# Mutations in a minibinder directed at an Absicoccus Hsp20 protein

The target was an Hsp20/alpha crystallin family protein from Absicoccus, possibly a single domain of it. Its site consisted of strands and adjoining loops bearing aromatic, aliphatic and charged side chains.

Target sequence: MKRERNLDLFHESNTMKTDIVEKDGNYIMKVEIPGFEKAEIHAELVNDYLYVRAEKPDTEHKKGTIIQRERSNRYSRRYYVGDGYNENDFKAHFENGILTIVFPDKKTEDQEKPREIKID

Starting 91-residue minibinder: SAEERMMAKIREFLREAHEIANEIGSGSAAVFQIRQFLRNNPELTSLMRIEGPDENGLITVSVTFAGETFRTELDAKYFSEELLEAAKRLV

In silico complex, binder last:
Amino acid sequence: MKRERNLDLFHESNTMKTDIVEKDGNYIMKVEIPGFEKAEIHAELVNDYLYVRAEKPDTEHKKGTIIQRERSNRYSRRYYVGDGYNENDFKAHFENGILTIVFPDKKTEDQEKPREIKID
Amino acid sequence: SAEERMMAKIREFLREAHEIANEIGSGSAAVFQIRQFLRNNPELTSLMRIEGPDENGLITVSVTFAGETFRTELDAKYFSEELLEAAKRLV
């Protein structure tokens, strides 16, 4: 059981809130990761899962930082995408605390590999 | 065995769907994951049911496989009517 006041439900900015929409044959996933720099964001495809991690280097001593909570330097989530994807299907951009990942909606096409190279 | 591996996949999938919908509060991500799971395991499509919301505002997602029924409950407040209808059309 959870009590709203004692669970800090207003700290939603620390939860990697995620939205996914489909547009023009692609999925657009937006993950909120406030307080991180681009170099601290990692996305990996492992098996059937897309992993998104945010990790701060713990290399400097902060003087008088008041915000003190466990694991504030690290967040991780994974999303089931299935086995039809390669890492090259995913295009990611991080700006203004939002990670945007665009990838194709793979239906029957993920079973067919073009054998011919298109020559322009 | 193949059955035990599939049952484990179903349990893990339902637990993750529950987390995405109820703890993260993203119905759109939950529906996406249901779609991808069924796309990867099409034999489960006729075995999955998505029902509700009930009088308590709960959507039930269940899978009956190998004589066992696995289920989870999703809070309907994270699903628009259109999103829920899209999810129900998956099965």

The binder faced this site with helix 1, helix 2 and the loop between them. All complexes were modelled, and the outcomes drawn from them were predictions rather than measurements. Each mutant was made from, and compared with, the best design so far, and its mutations were carried forward only where stated.

1. E12K weakened the modelled interaction. In binder helix 1, Glu12 had formed a salt bridge with target Arg78. Lysine lay against target Tyr49 but brought a positive charge near Arg78, and the bridge from binder Glu19 to target Arg77 also disappeared. Replacing attraction with repulsion was the likely cost.

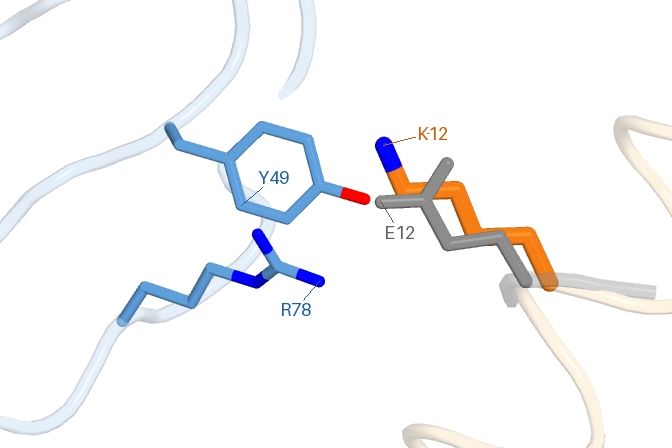
E12K is shown with the old side chain in gray, the new one in orange, and target Tyr49 and Arg78 in blue. Here and below, any dashes link polar atoms that lie close in one sampled model; the discussion ignores those that don't recur across predictions.

2. R35D/R39P ranked far lower. In binder helix 2, Arg35 had only grazed target Tyr27, whereas Arg39 had paired with target Asp105, hydrogen-bonded to the Lys106 backbone and rested against Lys107. The mutant could not be placed reliably on the target. Proline may have disturbed the helix as well as removing these contacts, but the two mutations' effects could not be separated.

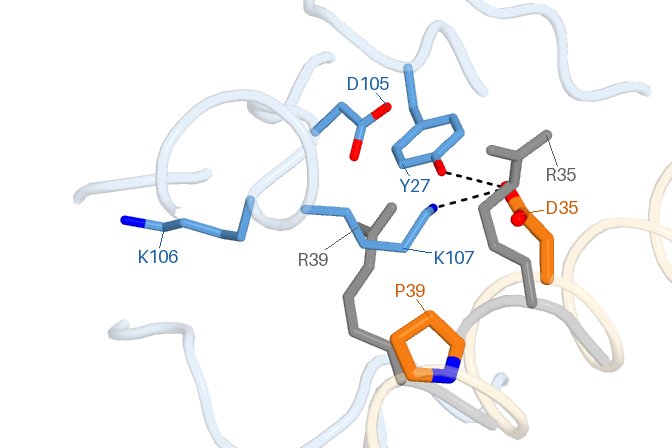
R35D/R39P is shown with target Tyr27, Asp105, Lys106 and Lys107.

3. S26V/R39H was strongly disfavored by the calculation, which found no dependable binding arrangement. Ser26, in the binder loop, had touched target Thr18 and hydrogen-bonded to its backbone. Valine lacks serine's hydroxyl and histidine lacks arginine's reach, so either mutation could have been responsible.

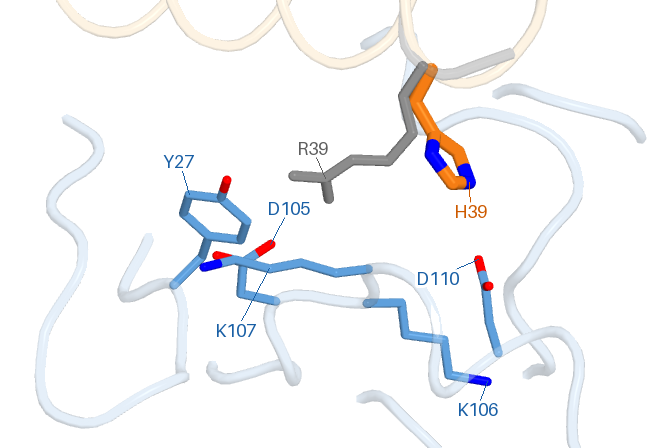
R39H, overlaid on the earlier design's pose, appears with target Asp105, Lys106 and Lys107.

4. N40T improved the modelled interface and was carried forward. In binder helix 2, threonine kept asparagine's hydrogen bond to target Tyr80 and its contact with Gly82, but gave up bonding to Asp83. Binder Arg39 exchanged its bridge to target Asp105 for hydrogen bonds to the Val81 and Asp83 backbone, while binder Gln36 moved its hydrogen bond from target Val81 to Tyr27. The benefit may have come from this rearrangement.

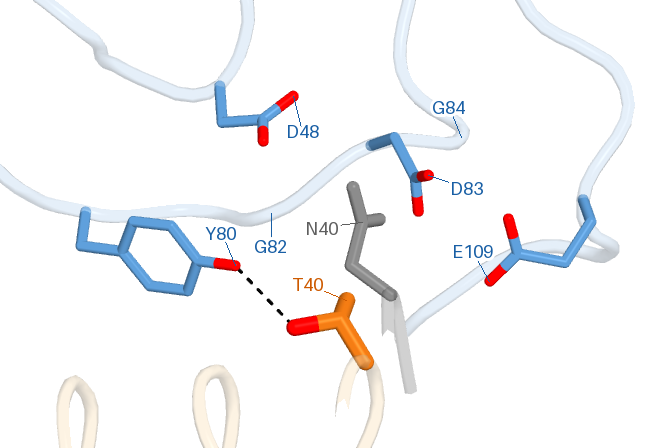
N40T is shown with target Tyr80, Gly82 and Asp83.

5. R35K was predicted to bind more tightly and was retained. Where arginine had hardly engaged target Tyr27, lysine hydrogen-bonded to it and formed salt bridges with target Glu22 and Asp105. The charge was unchanged, so the shorter side chain probably presented it better to this acidic patch.

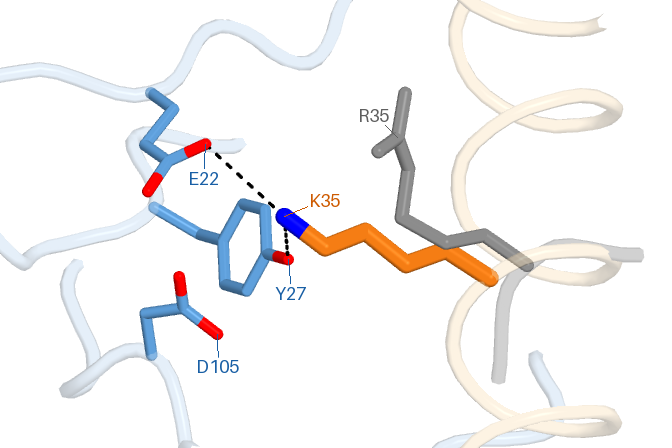
R35K is shown with target Glu22, Tyr27 and Asp105.

6. With Q36R, the modelled interface deteriorated sharply. Gln36, in binder helix 2, had hydrogen-bonded to target Tyr27 and lain against Tyr80 and Val81. Arginine lost that bond but reached target Tyr85, Asp105 and the backbone of Val81 and Lys106. Meanwhile, binder Lys35 and Arg39 lost hydrogen bonds to target Tyr27 and Val81, respectively. Crowding between positive neighbors was possible, although the contacts did not clearly explain so large a decline.

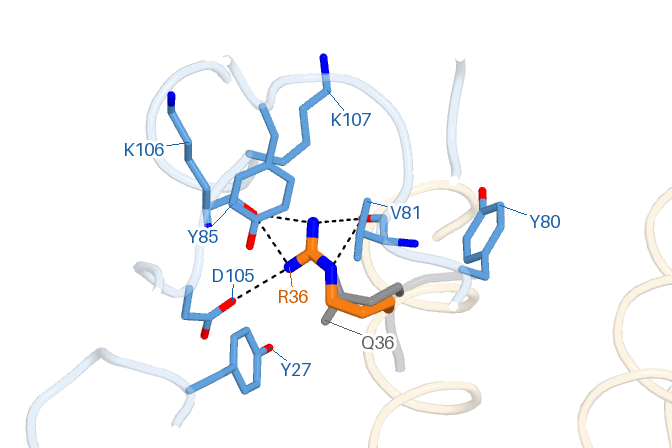
Q36R is shown with target Tyr27, Tyr80, Val81, Tyr85 and Asp105.

7. T40F made the modelled interaction much weaker. Phenylalanine contacted target Tyr80, Gly82 and Asp83 but could not reproduce threonine's hydrogen bond to Tyr80. Binder Lys35 lost its bridge to target Asp105, binder Arg39 its bond to target Val81, and binder Ile20 its contact with target Tyr79. The ring was perhaps too bulky beside the target loop.

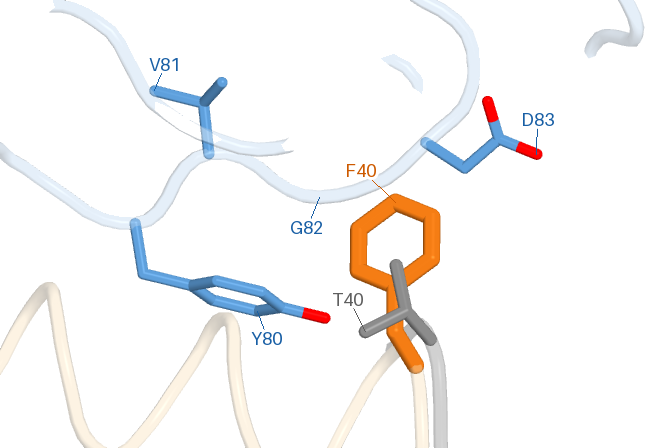
T40F is shown with target Tyr80, Val81, Gly82 and Asp83.

8. R39M ranked far lower. Binder Arg39 had hydrogen-bonded to the backbone of target Val81, Asp83 and Lys106, and with methionine no trustworthy complex emerged. Methionine is long and suits helices, so this single mutation suggested that arginine's charged, hydrogen-donating tip was what mattered.

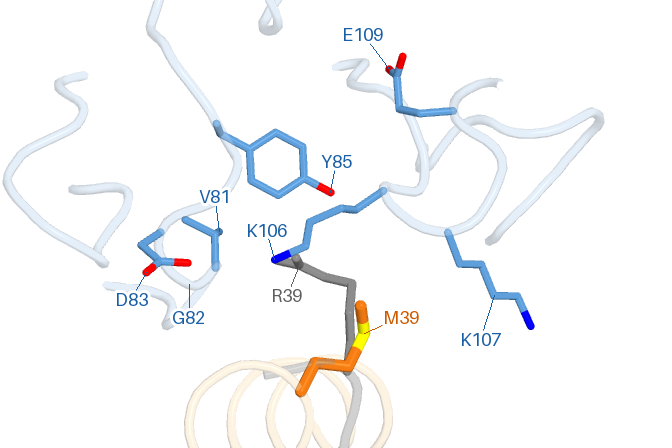
R39M is shown with target Val81, Asp83, Lys106 and Lys107.

9. K35A was predicted to bind more weakly. Alanine scarcely reached target Tyr27, losing lysine's hydrogen bond to it and the salt bridges with target Glu22 and Asp105. A methyl group apparently offered this polar patch too little.

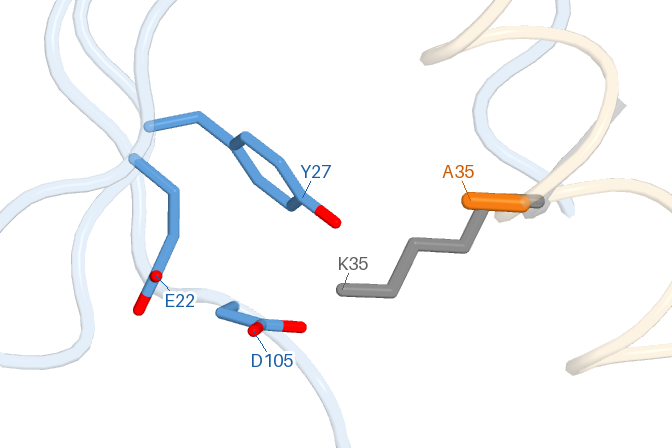
K35A is shown with target Glu22, Tyr27 and Asp105.

10. I24T/Q33M made the modelled interaction much stronger, and both mutations were kept. In binder helix 1, Ile24 had contacted target Lys17 and Arg77, whereas threonine contacted Met16 and Arg77. In helix 2, Gln33 had by this stage only hydrogen-bonded to the target Tyr80 backbone, whereas methionine nestled against Tyr79 and Tyr80. Binder Glu12, Phe13 and Glu16 also gained packing against target Tyr49, Tyr80 and Arg78, respectively. A flexible nonpolar side chain plausibly suited the tyrosines, but neither mutation was tested alone.

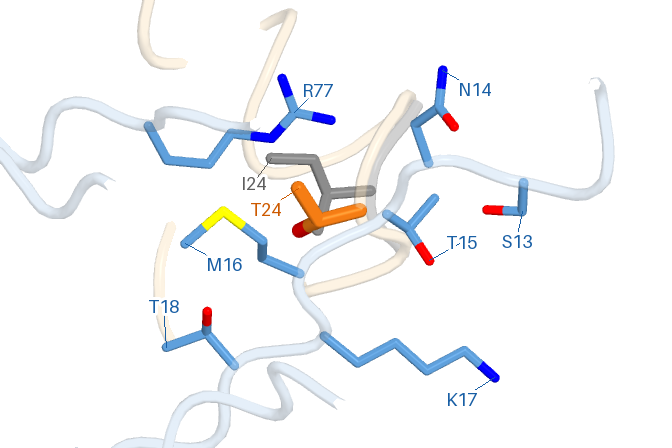
I24T is shown with target Met16, Lys17 and Arg77.

11. The calculation strongly disfavored F32W/M33K and gave it no reliable placement. Phe32, in binder helix 2, had sat against a hydrophobic cluster of target Ile20, Tyr27, Val81 and Phe103. Tryptophan may have been too large there, or lysine's charge may have been poorly tolerated where binder Met33 had met target Tyr79 and Tyr80.

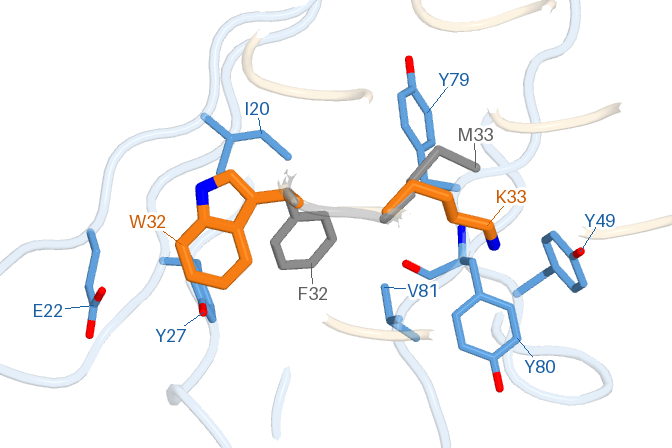
F32W/M33K, overlaid on the earlier design's pose, appears with target Ile20, Tyr27, Tyr79, Tyr80 and Val81.

12. T24D ranked lower. Aspartate gained a salt bridge with target Arg77 but lost threonine's contact with target Met16, and binder Lys35 no longer paired with target Glu22. The new bridge apparently did not repay these losses or the cost of taking a carboxylate out of water.

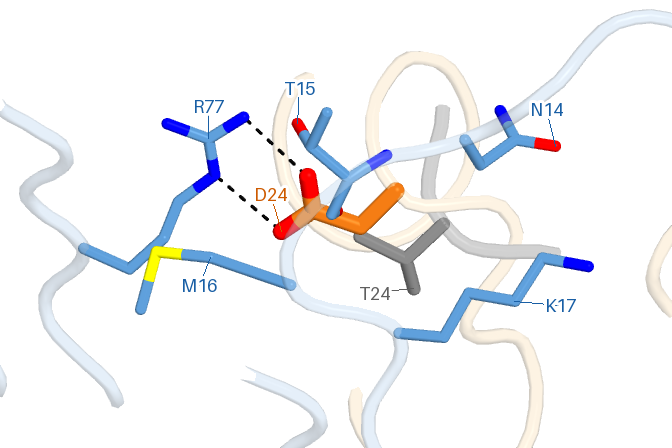
T24D is shown with target Met16, Lys17 and Arg77.

13. E19G left the modelled interaction essentially unchanged and was not adopted. Glycine removed a salt bridge between binder helix 1 and target Arg77, but binder Glu23, a turn along the helix, took over the pairing and may have compensated.

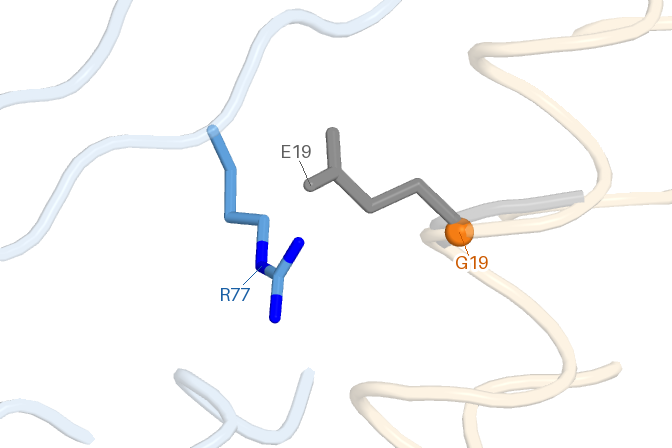
E19G is shown with target Arg77.

14. K35E ranked about level with the best design so far, which kept its lysine. Glutamate replaced the interactions with target Glu22 and Tyr27 by a salt bridge with target Lys107, while binder Arg39 shifted from target Val81 and Asp83 toward Asp105. With partners of both signs nearby, this position seemed able to use either charge.

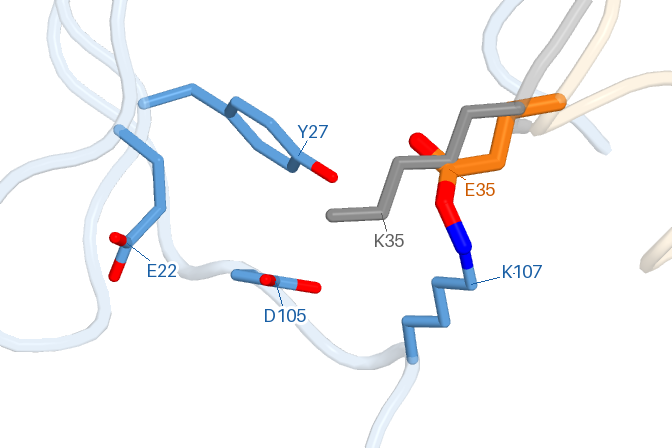
K35E is shown with target Glu22, Tyr27, Asp105 and Lys107.

15. Q36Y/R39N was predicted to bind far more weakly, and its position on the target was uncertain. Binder Gln36 had fitted against target Tyr27, Tyr80 and Val81, while binder Arg39 had linked the target loops bearing Asp83 and Lys106. Asparagine was probably too short to do likewise, though tyrosine's bulk may also have contributed.

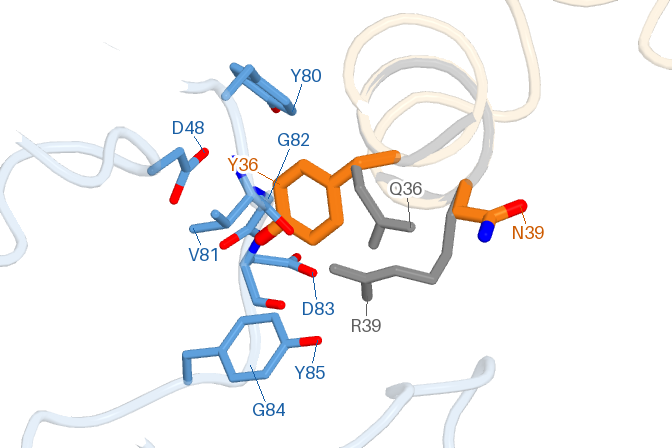
Q36Y/R39N, overlaid on the earlier design's pose, appears with target Tyr80, Val81, Asp83 and Tyr85.

16. With F13M/E19Q, the modelled interface deteriorated. In binder helix 1, Phe13 had leaned on target Tyr80 and Glu19 had paired with target Arg77, but neither replacement held a persistent contact. The tolerance of E19G pointed toward loss of the aromatic ring as the cause, although F13M was not tested alone and no substitute bridge appeared here.

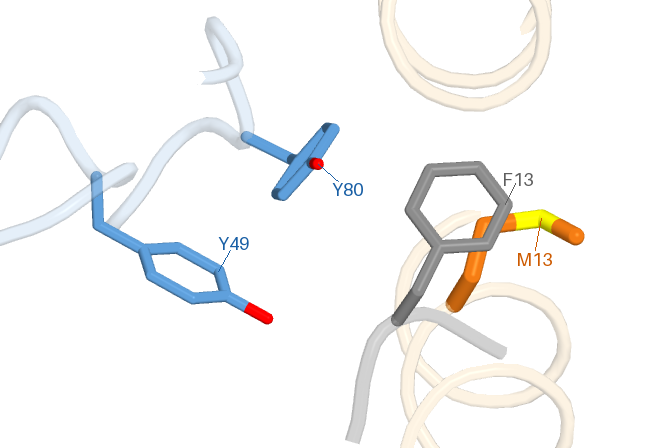
F13M is shown with target Tyr49 and Tyr80.

17. I20L was disfavored by the calculation. In binder helix 1, leucine touched target Arg77 and Tyr79 as isoleucine had, but binder Glu12, Phe13 and Glu16 lost their packing against target Tyr49, Tyr80 and Arg78. The altered branching may have changed how the helix sat, outweighing polar contacts gained elsewhere.

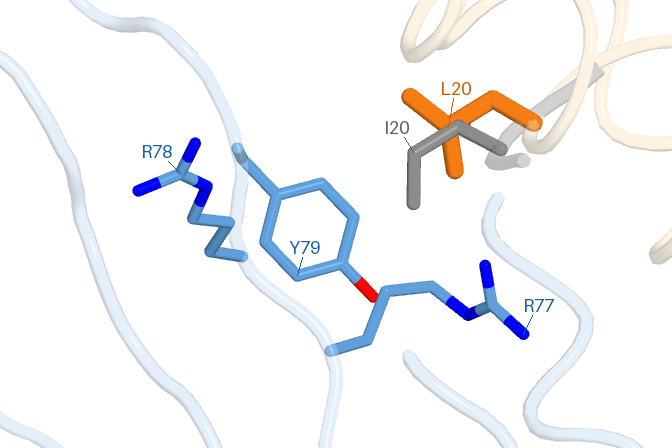
I20L is shown with target Arg77, Arg78 and Tyr79.

The best design overall carried I24T/Q33M/R35K/N40T. It ranked far higher than the starting design, and its interface was predicted with confidence.

Final sequence: SAEERMMAKIREFLREAHEIANETGSGSAAVFMIKQFLRTNPELTSLMRIEGPDENGLITVSVTFAGETFRTELDAKYFSEELLEAAKRLV

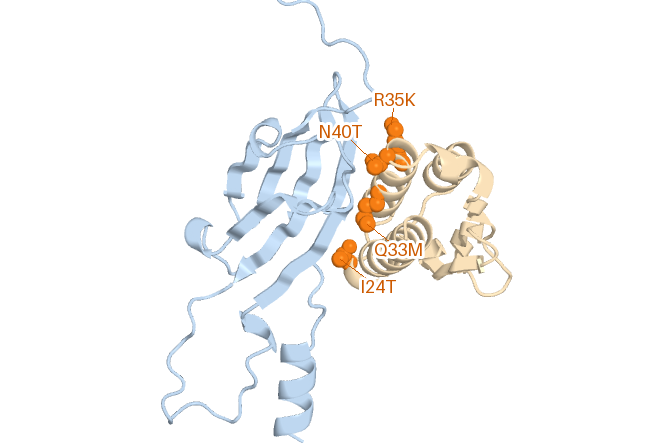
The whole final complex is shown with the target in pale blue, the binder in pale orange, and side chains that differ from the start as orange spheres.

The predictions favored a nonpolar center on binder helix 2, with Phe32 against target Ile20, Tyr27, Val81 and Phe103, Met33 against target Tyr79 and Tyr80, and Phe37 against Tyr80. Beside it, they favored binder Arg39 for bonding to the target's loop backbone, glutamine at 36, a small polar threonine at 40, and lysine or glutamate able to form a salt bridge at 35. On binder helix 1, they favored acidic Glu12 and Glu16 facing target Arg78, with packing from Phe13, Ile20 and Thr24, the last seen to help only alongside Met33. Binder Glu19 could be spared when Glu23 took its place.

Every mutant lacking binder Arg39 was strongly disfavored. The predictions also argued against lysine at binder position 12, leucine at 20, aspartate at 24, alanine at 35, arginine at 36 and a bulky ring at 40, even where these made new contacts.